How does a small helical protein grip a surface where greasy side chains sit beside charged ones? Covering nonpolar groups is favorable, but any polar group stripped of water needs a new partner. The surface here belongs to a thioredoxin-related protein from Catalinimonas alkaloidigena, and the binder is a 64-residue minibinder. All structures and binding outcomes described here are computed, not measured.

Target sequence: MRWLAFALVGLWGAVGSSRAQSLERLAFAQLDSAMQQPRPVVVLVTTSWCRYCALMRQTTLRDPEVIWQLNQRFYFVELDAEQREPVHFKGTTYAFRPTGQDTGLHDLAATLAEVDGTVTYPTVVMLNPQYEIVFQHPGALTAAELLRVLRQL

Starting binder: MRELIRQFRRAYRRGDTEAMARLFGLDPDDRDIVEEAREASPYDSIPFVLVQQAARELRARRAQ

Here is the predicted structure of the unmutated complex.
Amino acid sequence: MRWLAFALVGLWGAVGSSRAQSLERLAFAQLDSAMQQPRPVVVLVTTSWCRYCALMRQTTLRDPEVIWQLNQRFYFVELDAEQREPVHFKGTTYAFRPTGQDTGLHDLAATLAEVDGTVTYPTVVMLNPQYEIVFQHPGALTAAELLRVLRQL
Amino acid sequence: MRELIRQFRRAYRRGDTEAMARLFGLDPDDRDIVEEAREASPYDSIPFVLVQQAARELRARRAQ
């Protein structure tokens, strides 16, 4: 009678299930539908040229516990502050506003991320399920710093 | 809530721990909560969340 094969089946299942999840991202257009299950929202306000944004994506947003918290307890959205595409949010259409010949700022980025009259990149914004701002941090956050906030909300 | 964040940020930058505490209805005996939160991070945004949570817990205990 050979019972050893049963124990080996249990081990390979644990290894497969422990792999890091990929971070789930939503578009702003998906939020109203997603809110059938209410969750707070984390918005990362960025630009394509922002080095600290890239650093945060490669470090903070790759931390397995950050990914788990964001996937399980939040909706995560990225907003490019220089995108040309309009965004519909809270029944309003937000558009890109030129400020010069080749420069501009998306109105939603200004609405969410302005601190003391300026927008810096990255800015981490958190909204409650009613889309009210409950956290606003200009600058990058480490995984430990971000987790400290996520666990309180 | 955005105005509360702005007011806390201003008080934090000037080192006014009494103002930081008052924004959440904390009395002078509870000022240690504000000091612990300030020591937890060099940023105003994280202390804001920590003090808010602590004040919420205190109100819940006092309502019992």
């Amino acid at each position: 009678m050979r019972w050893l094969a049963f124990a080996l089946v249990g081990l390979w299942g644990a290894v497969g299930s422990s792999r890091a999840q990929s971070l789930e991202r939503l578009a702003f257009a998906q939020l109203d539908s997603a809110m059938q299950q209410p969750r707070p929202v984390v918005v990362l306000v960025t630009t394509s040229w922002c080095r600290y944004c890239a650093l945060m994506r490669q470090t903070t947003l790759r931390d397995p516990e950050v990914i788990w918290q964001l996937n399980q307890r939040f909706y995560f959205v990225e907003l490019d502050a220089e995108q040309r595409e309009p965004v519909h949010f809270k029944g309003t259409t937000y558009a890109f506003r030129p400020t010069g010949q080749d420069t501009g700022l998306h109105d939603l980025a200004a609405t969410l991320a302005e601190v003391d009259g300026t927008v810096t990149y990255p800015t981490v914004v958190m909204l409650n399920p009613q889309y009210e701002i409950v956290f606003q941090h200009p600058g990058a956050l480490t995984a430990a710093e971000l987790l400290r906030v996520l666990r309180q909300l | 809530m955005r105005e509360l964040i702005r007011q806390f940020r201003r008080a934090y930058r000037r080192g006014d721990t009494e103002a930081m505490a008052r924004l959440f209805g904390l009395d002078p005996d509870d000022r240690d909560i504000v000091e612990e939160a300030r020591e937890a991070s060099p940023y105003d945004s994280i202390p804001f969340v920590l003090v808010q949570q602590a004040a919420r817990e205190l109100r819940a205990r006092r309502a019992q």

The binder's first helix lies against target residues I133, V134 and Q136 and the stretch from T111 to D116. Its fourth helix covers the target's strand residues F135 and H137 and helix residues E145, R148, V149 and Q152. Each step mutates the baseline, the best design so far. Mutated positions always belong to the binder, and their partners to the target.

Step 1 combines A40L, Y43F and E57R. The backbone of A40 hydrogen-bonds to R148, loop residue Y43 rests against H137 and E145, and E57 has no lasting partner. The variant is a much poorer predicted binder. It cannot be placed reliably on the target, so no contacts explain the loss.

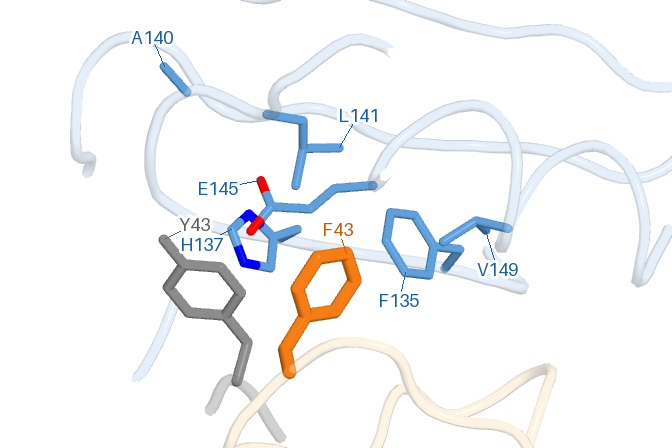
Y43F near target H137, L141 and E145, with the old side chain gray, the new one orange and target residues blue. Here and below, any dashes link polar atoms that lie close in one sampled model; the text follows the consensus of the predictions, so the two can differ.

Step 2 makes Y12F in the first helix and P28E in a loop, both without steady target contact. Predicted binding is improved, and both join the baseline. Neither new residue engages the target, so any benefit is presumably indirect, perhaps through the binder's fold.

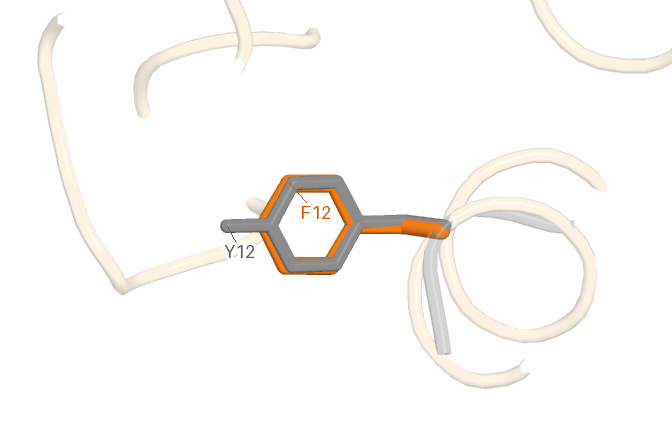
Y12F, with no target residue close enough to draw.

Step 3 tries A40L and Y43F, where A40 bonds to R148 and Y43 touches H137. The variant comes out behind in the prediction. L40 keeps the backbone hydrogen bond, which needs no particular side chain, and F43 touches H137 and E145. These contacts do not account for the setback.

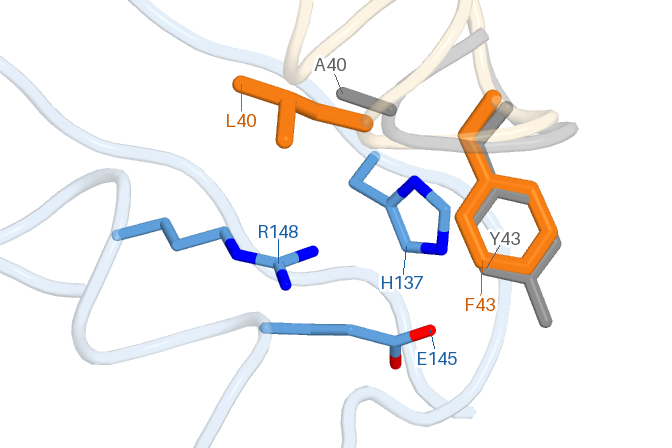
Y43F and A40L with target H137, E145 and R148.

Step 4 takes the same pair, beside R148 and H137, and adds A60E at a fourth-helix position with no partner. The modelled interaction gets weaker. L40 and F43 keep the old contacts, E60 makes none, and elsewhere the binder's I46 gains V149 and its V49 gains L153. Extra contacts alone evidently do not make a better design.

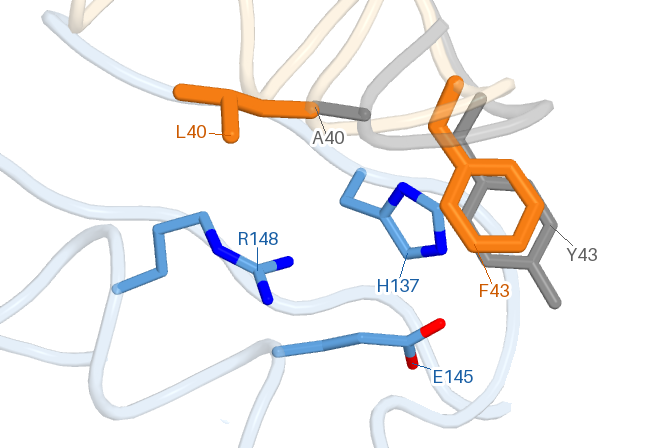
Y43F and A40L beside target H137, E145 and R148.

Step 5 brings I46K and Q53S to the fourth helix, where I46 lies against E145 and R148, and Q53 against Q152. Predicted binding is sharply reduced, with no dependable placement. Lysine may put an unwelcome charge near R148, while serine may be too short to reach Q152.

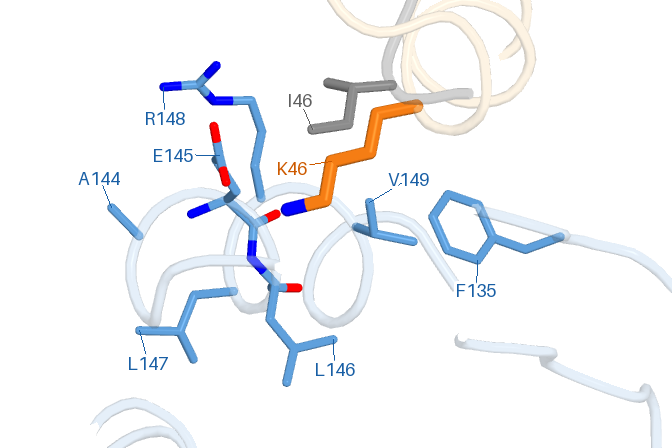
I46K overlaid on the baseline pose, with target F135, E145, R148 and V149.

Step 6 pairs I5M with E57R. I5 touches I133 and V134, while E57 has no partner. The modelled interaction gets stronger, and both mutations are kept. M5 also reaches F135, R57 hydrogen-bonds to Q152, and the binder's R9 gains a salt bridge to D116. Long, flexible side chains plausibly reach what their predecessors cannot, though the credit cannot be divided.

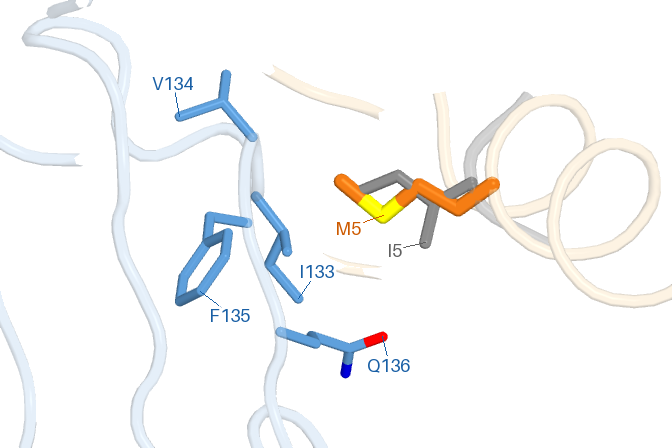
I5M with target I133, V134, F135 and Q136.

Step 7 introduces R2D, R13E and L50V. R2 hydrogen-bonds to the backbone of T111, R13 forms a salt bridge with D116, and L50 leans on R148 and Q152. The predicted effect is strongly negative, and the binder's position becomes uncertain. Aspartate cannot donate arginine's hydrogen bond, glutamate should repel D116, and valine offers less surface, so any of them could contribute.

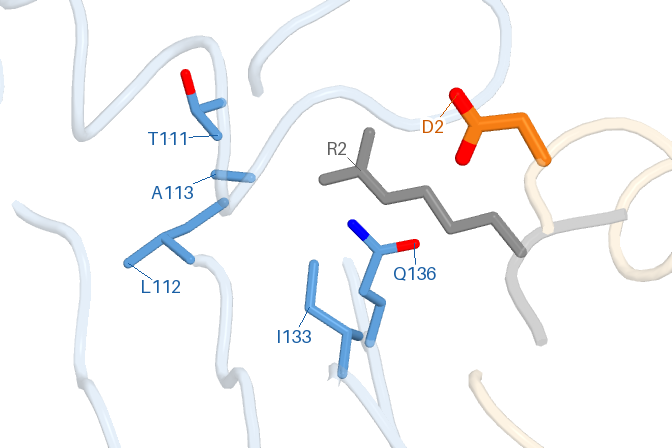
R2D overlaid on the baseline pose, with target T111, L112 and I133.

Step 8 tests M5Y, R13F and F48N. M5 spans I133, V134 and F135, R13 pairs with D116, and F48 only grazes V134. The variant falls far behind in the prediction and has no trustworthy bound structure. Phenylalanine cannot replace the salt bridge, tyrosine may crowd the strand, and asparagine may loosen the binder's own packing.

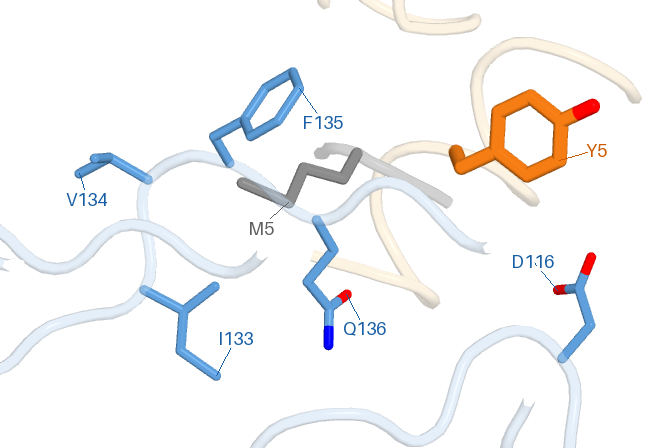
M5Y overlaid on the baseline pose, with target I133, V134 and F135.

Step 9 groups Y43F, D44P and A60E. Y43 now touches H137, L141 and E145, while the other two have no steady partner. This is a better predicted binder, and all three are carried forward. F43 retains only H137, and P44 and E60 stay off the target, so contacts do not explain the gain. Proline may steady the start of the fourth helix.

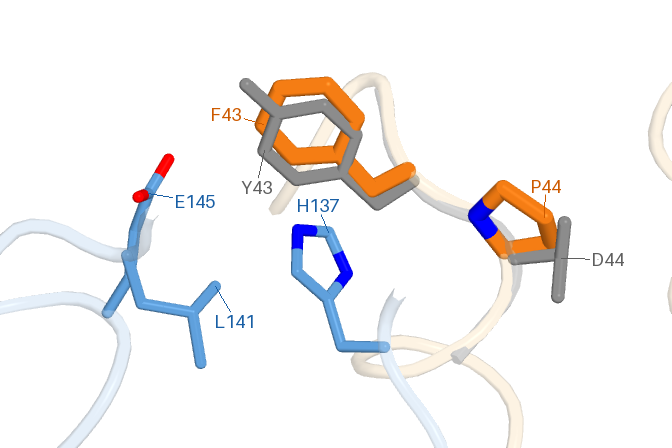
Y43F and D44P with target H137, L141 and E145.

Step 10 makes D29E, in a loop that does not engage the target, and V49F, where valine nestles among F135, V149 and Q152. The modelled interaction gets much weaker. E29 has no partner, F49 keeps valine's neighbors and adds L153, and the binder's I46 gains F135. The ring may be too bulky despite touching more, although D29E could also matter.

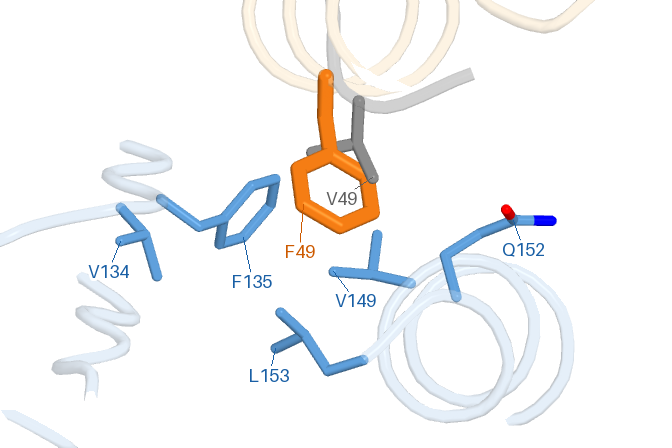
V49F with target F135, V149, Q152 and L153.

Step 11 combines R2Y, R9M and V49I. R2 bonds to the backbones of T111 and E114 and touches I133, R9 touches V115 and pairs with D116, and V49 meets F135, V149 and Q152. Predicted binding is greatly reduced, leaving no convincing complex. Losing two arginines could suffice, so isoleucine's small extra bulk cannot be judged separately.

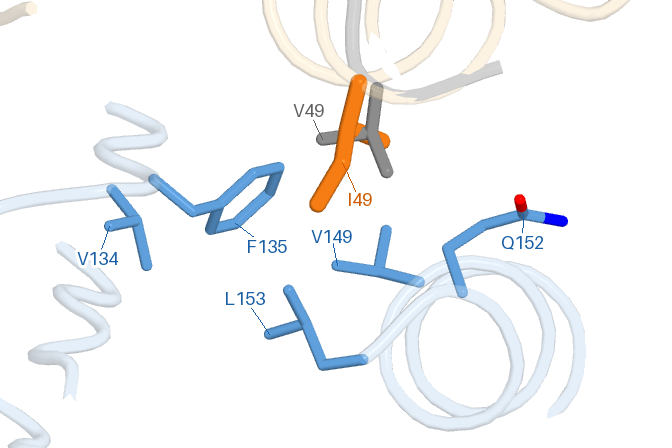
V49I with target F135, V149 and Q152.

Step 12 applies I46M beside E145 and V49H among F135, V149 and Q152. The result is a far poorer predicted binder whose placement is unresolved. Histidine puts a polar ring on a largely nonpolar patch, and methionine may fit less snugly than branched isoleucine.

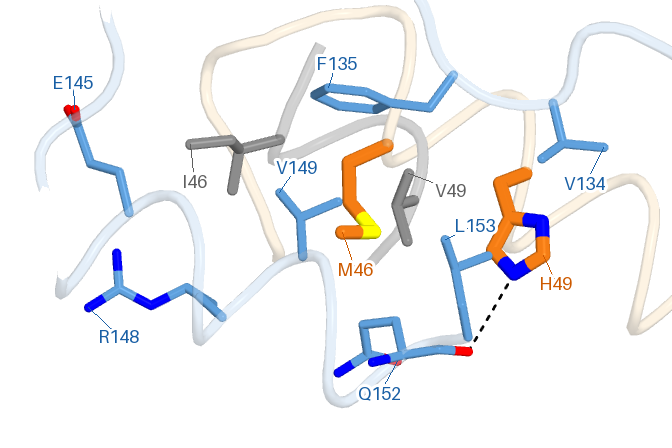
I46M and V49H with target F135, E145, V149 and Q152.

Step 13 makes R31L and D32S in the third helix, where neither residue has a target partner. Predicted binding is essentially unchanged, and the baseline stays. The replacements also make no steady contact, consistent with positions outside the interface.

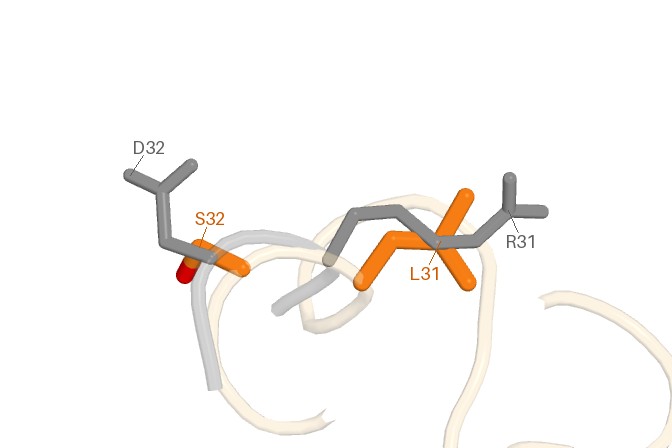
R31L and D32S, with no target residue near enough to show.

Step 14 tries F43Y, next to H137, and I46R, next to E145. The variant comes out far behind in the prediction, without a reliable binding position. Tyrosine served in earlier baselines, so suspicion falls mainly on arginine. Like lysine, it could in principle pair with E145, but it brings charge close to R148 and nonpolar V149.

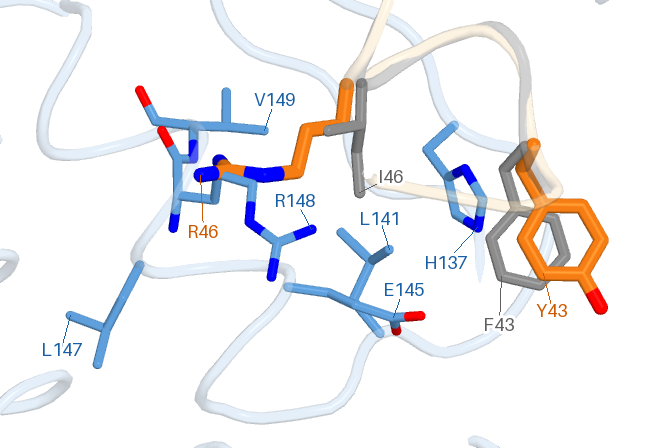
I46R and F43Y overlaid on the baseline pose, with target H137, E145, R148 and V149.

Step 15 makes R2Y and R57Y. R2 bonds to the T111 and E114 backbones and touches I133, while R57 bonds to Q152. The predicted effect is large and negative, and no clear docking emerges. Tyrosine's single hydroxyl probably cannot reproduce arginine's reach and multiple hydrogen-bond donors.

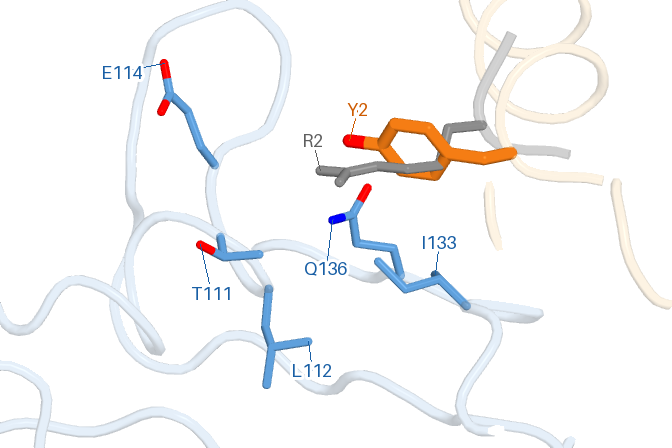
R2Y with target T111, E114 and I133.

Step 16 introduces D30E, A40L and P47V. A40 just brushes R148, and the others have no partner. Predicted binding is improved, and all three are kept. The new residues add no contacts, but the binder's F43 gains L141, its I46 gains F135, and its M5 loses V134. Replacing proline may let the fourth helix settle differently. A40L also appeared in three poorer variants, so a mutation should not be judged apart from its companions.

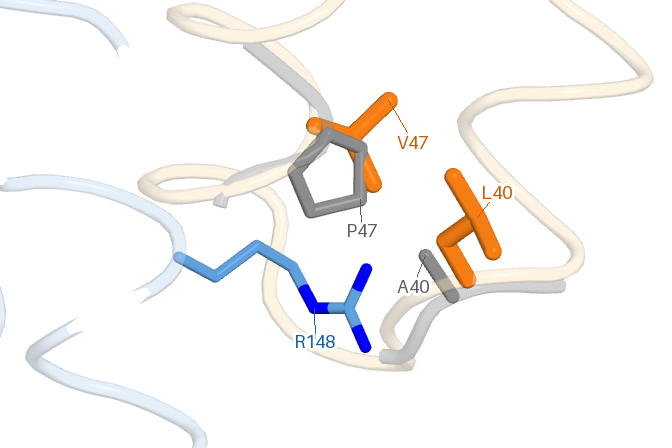
A40L and P47V with target R148.

This design is the best overall, a far better predicted binder than the start, with a confidently modelled interface. It carries I5M, Y12F, P28E, D30E, A40L, Y43F, D44P, P47V, E57R and A60E.

Final binder: MRELMRQFRRAFRRGDTEAMARLFGLDEDERDIVEEARELSPFPSIVFVLVQQAARRLRERRAQ

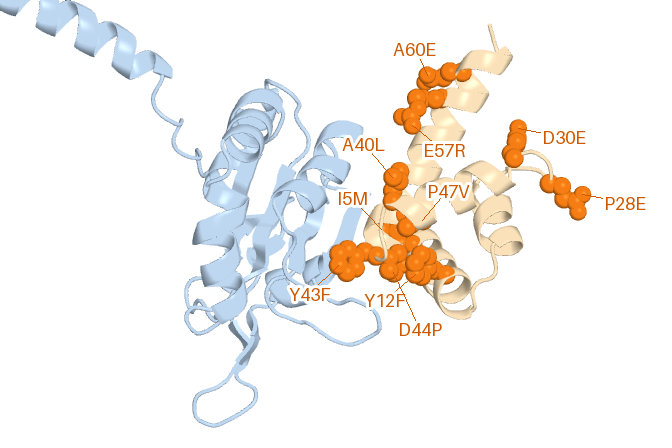
The final complex, target pale blue and binder pale orange, with side chains that differ from the start as orange spheres.

The predictions favor a nonpolar center held by polar anchors. In the center, they favor isoleucine at binder position 46 and compact valine at 49 over target F135 and V149, flanked by flexible methionine at 5, an aromatic ring at 43 and leucine at 50. Around it, they favor arginine at 2 for the T111 and E114 backbones, at 9 and 13 for D116, and at 57 for Q152. The binder's S45 hydrogen bond to H137 and its Q53 contact with Q152 also persist.

The predictions disfavor designs with positive charge at 46, rings at 49, or replacements for the first helix's anchoring arginines, although each of these was tried only alongside other mutations. Positions off the interface also deserve attention, since several predicted gains involve residues with no steady target contact.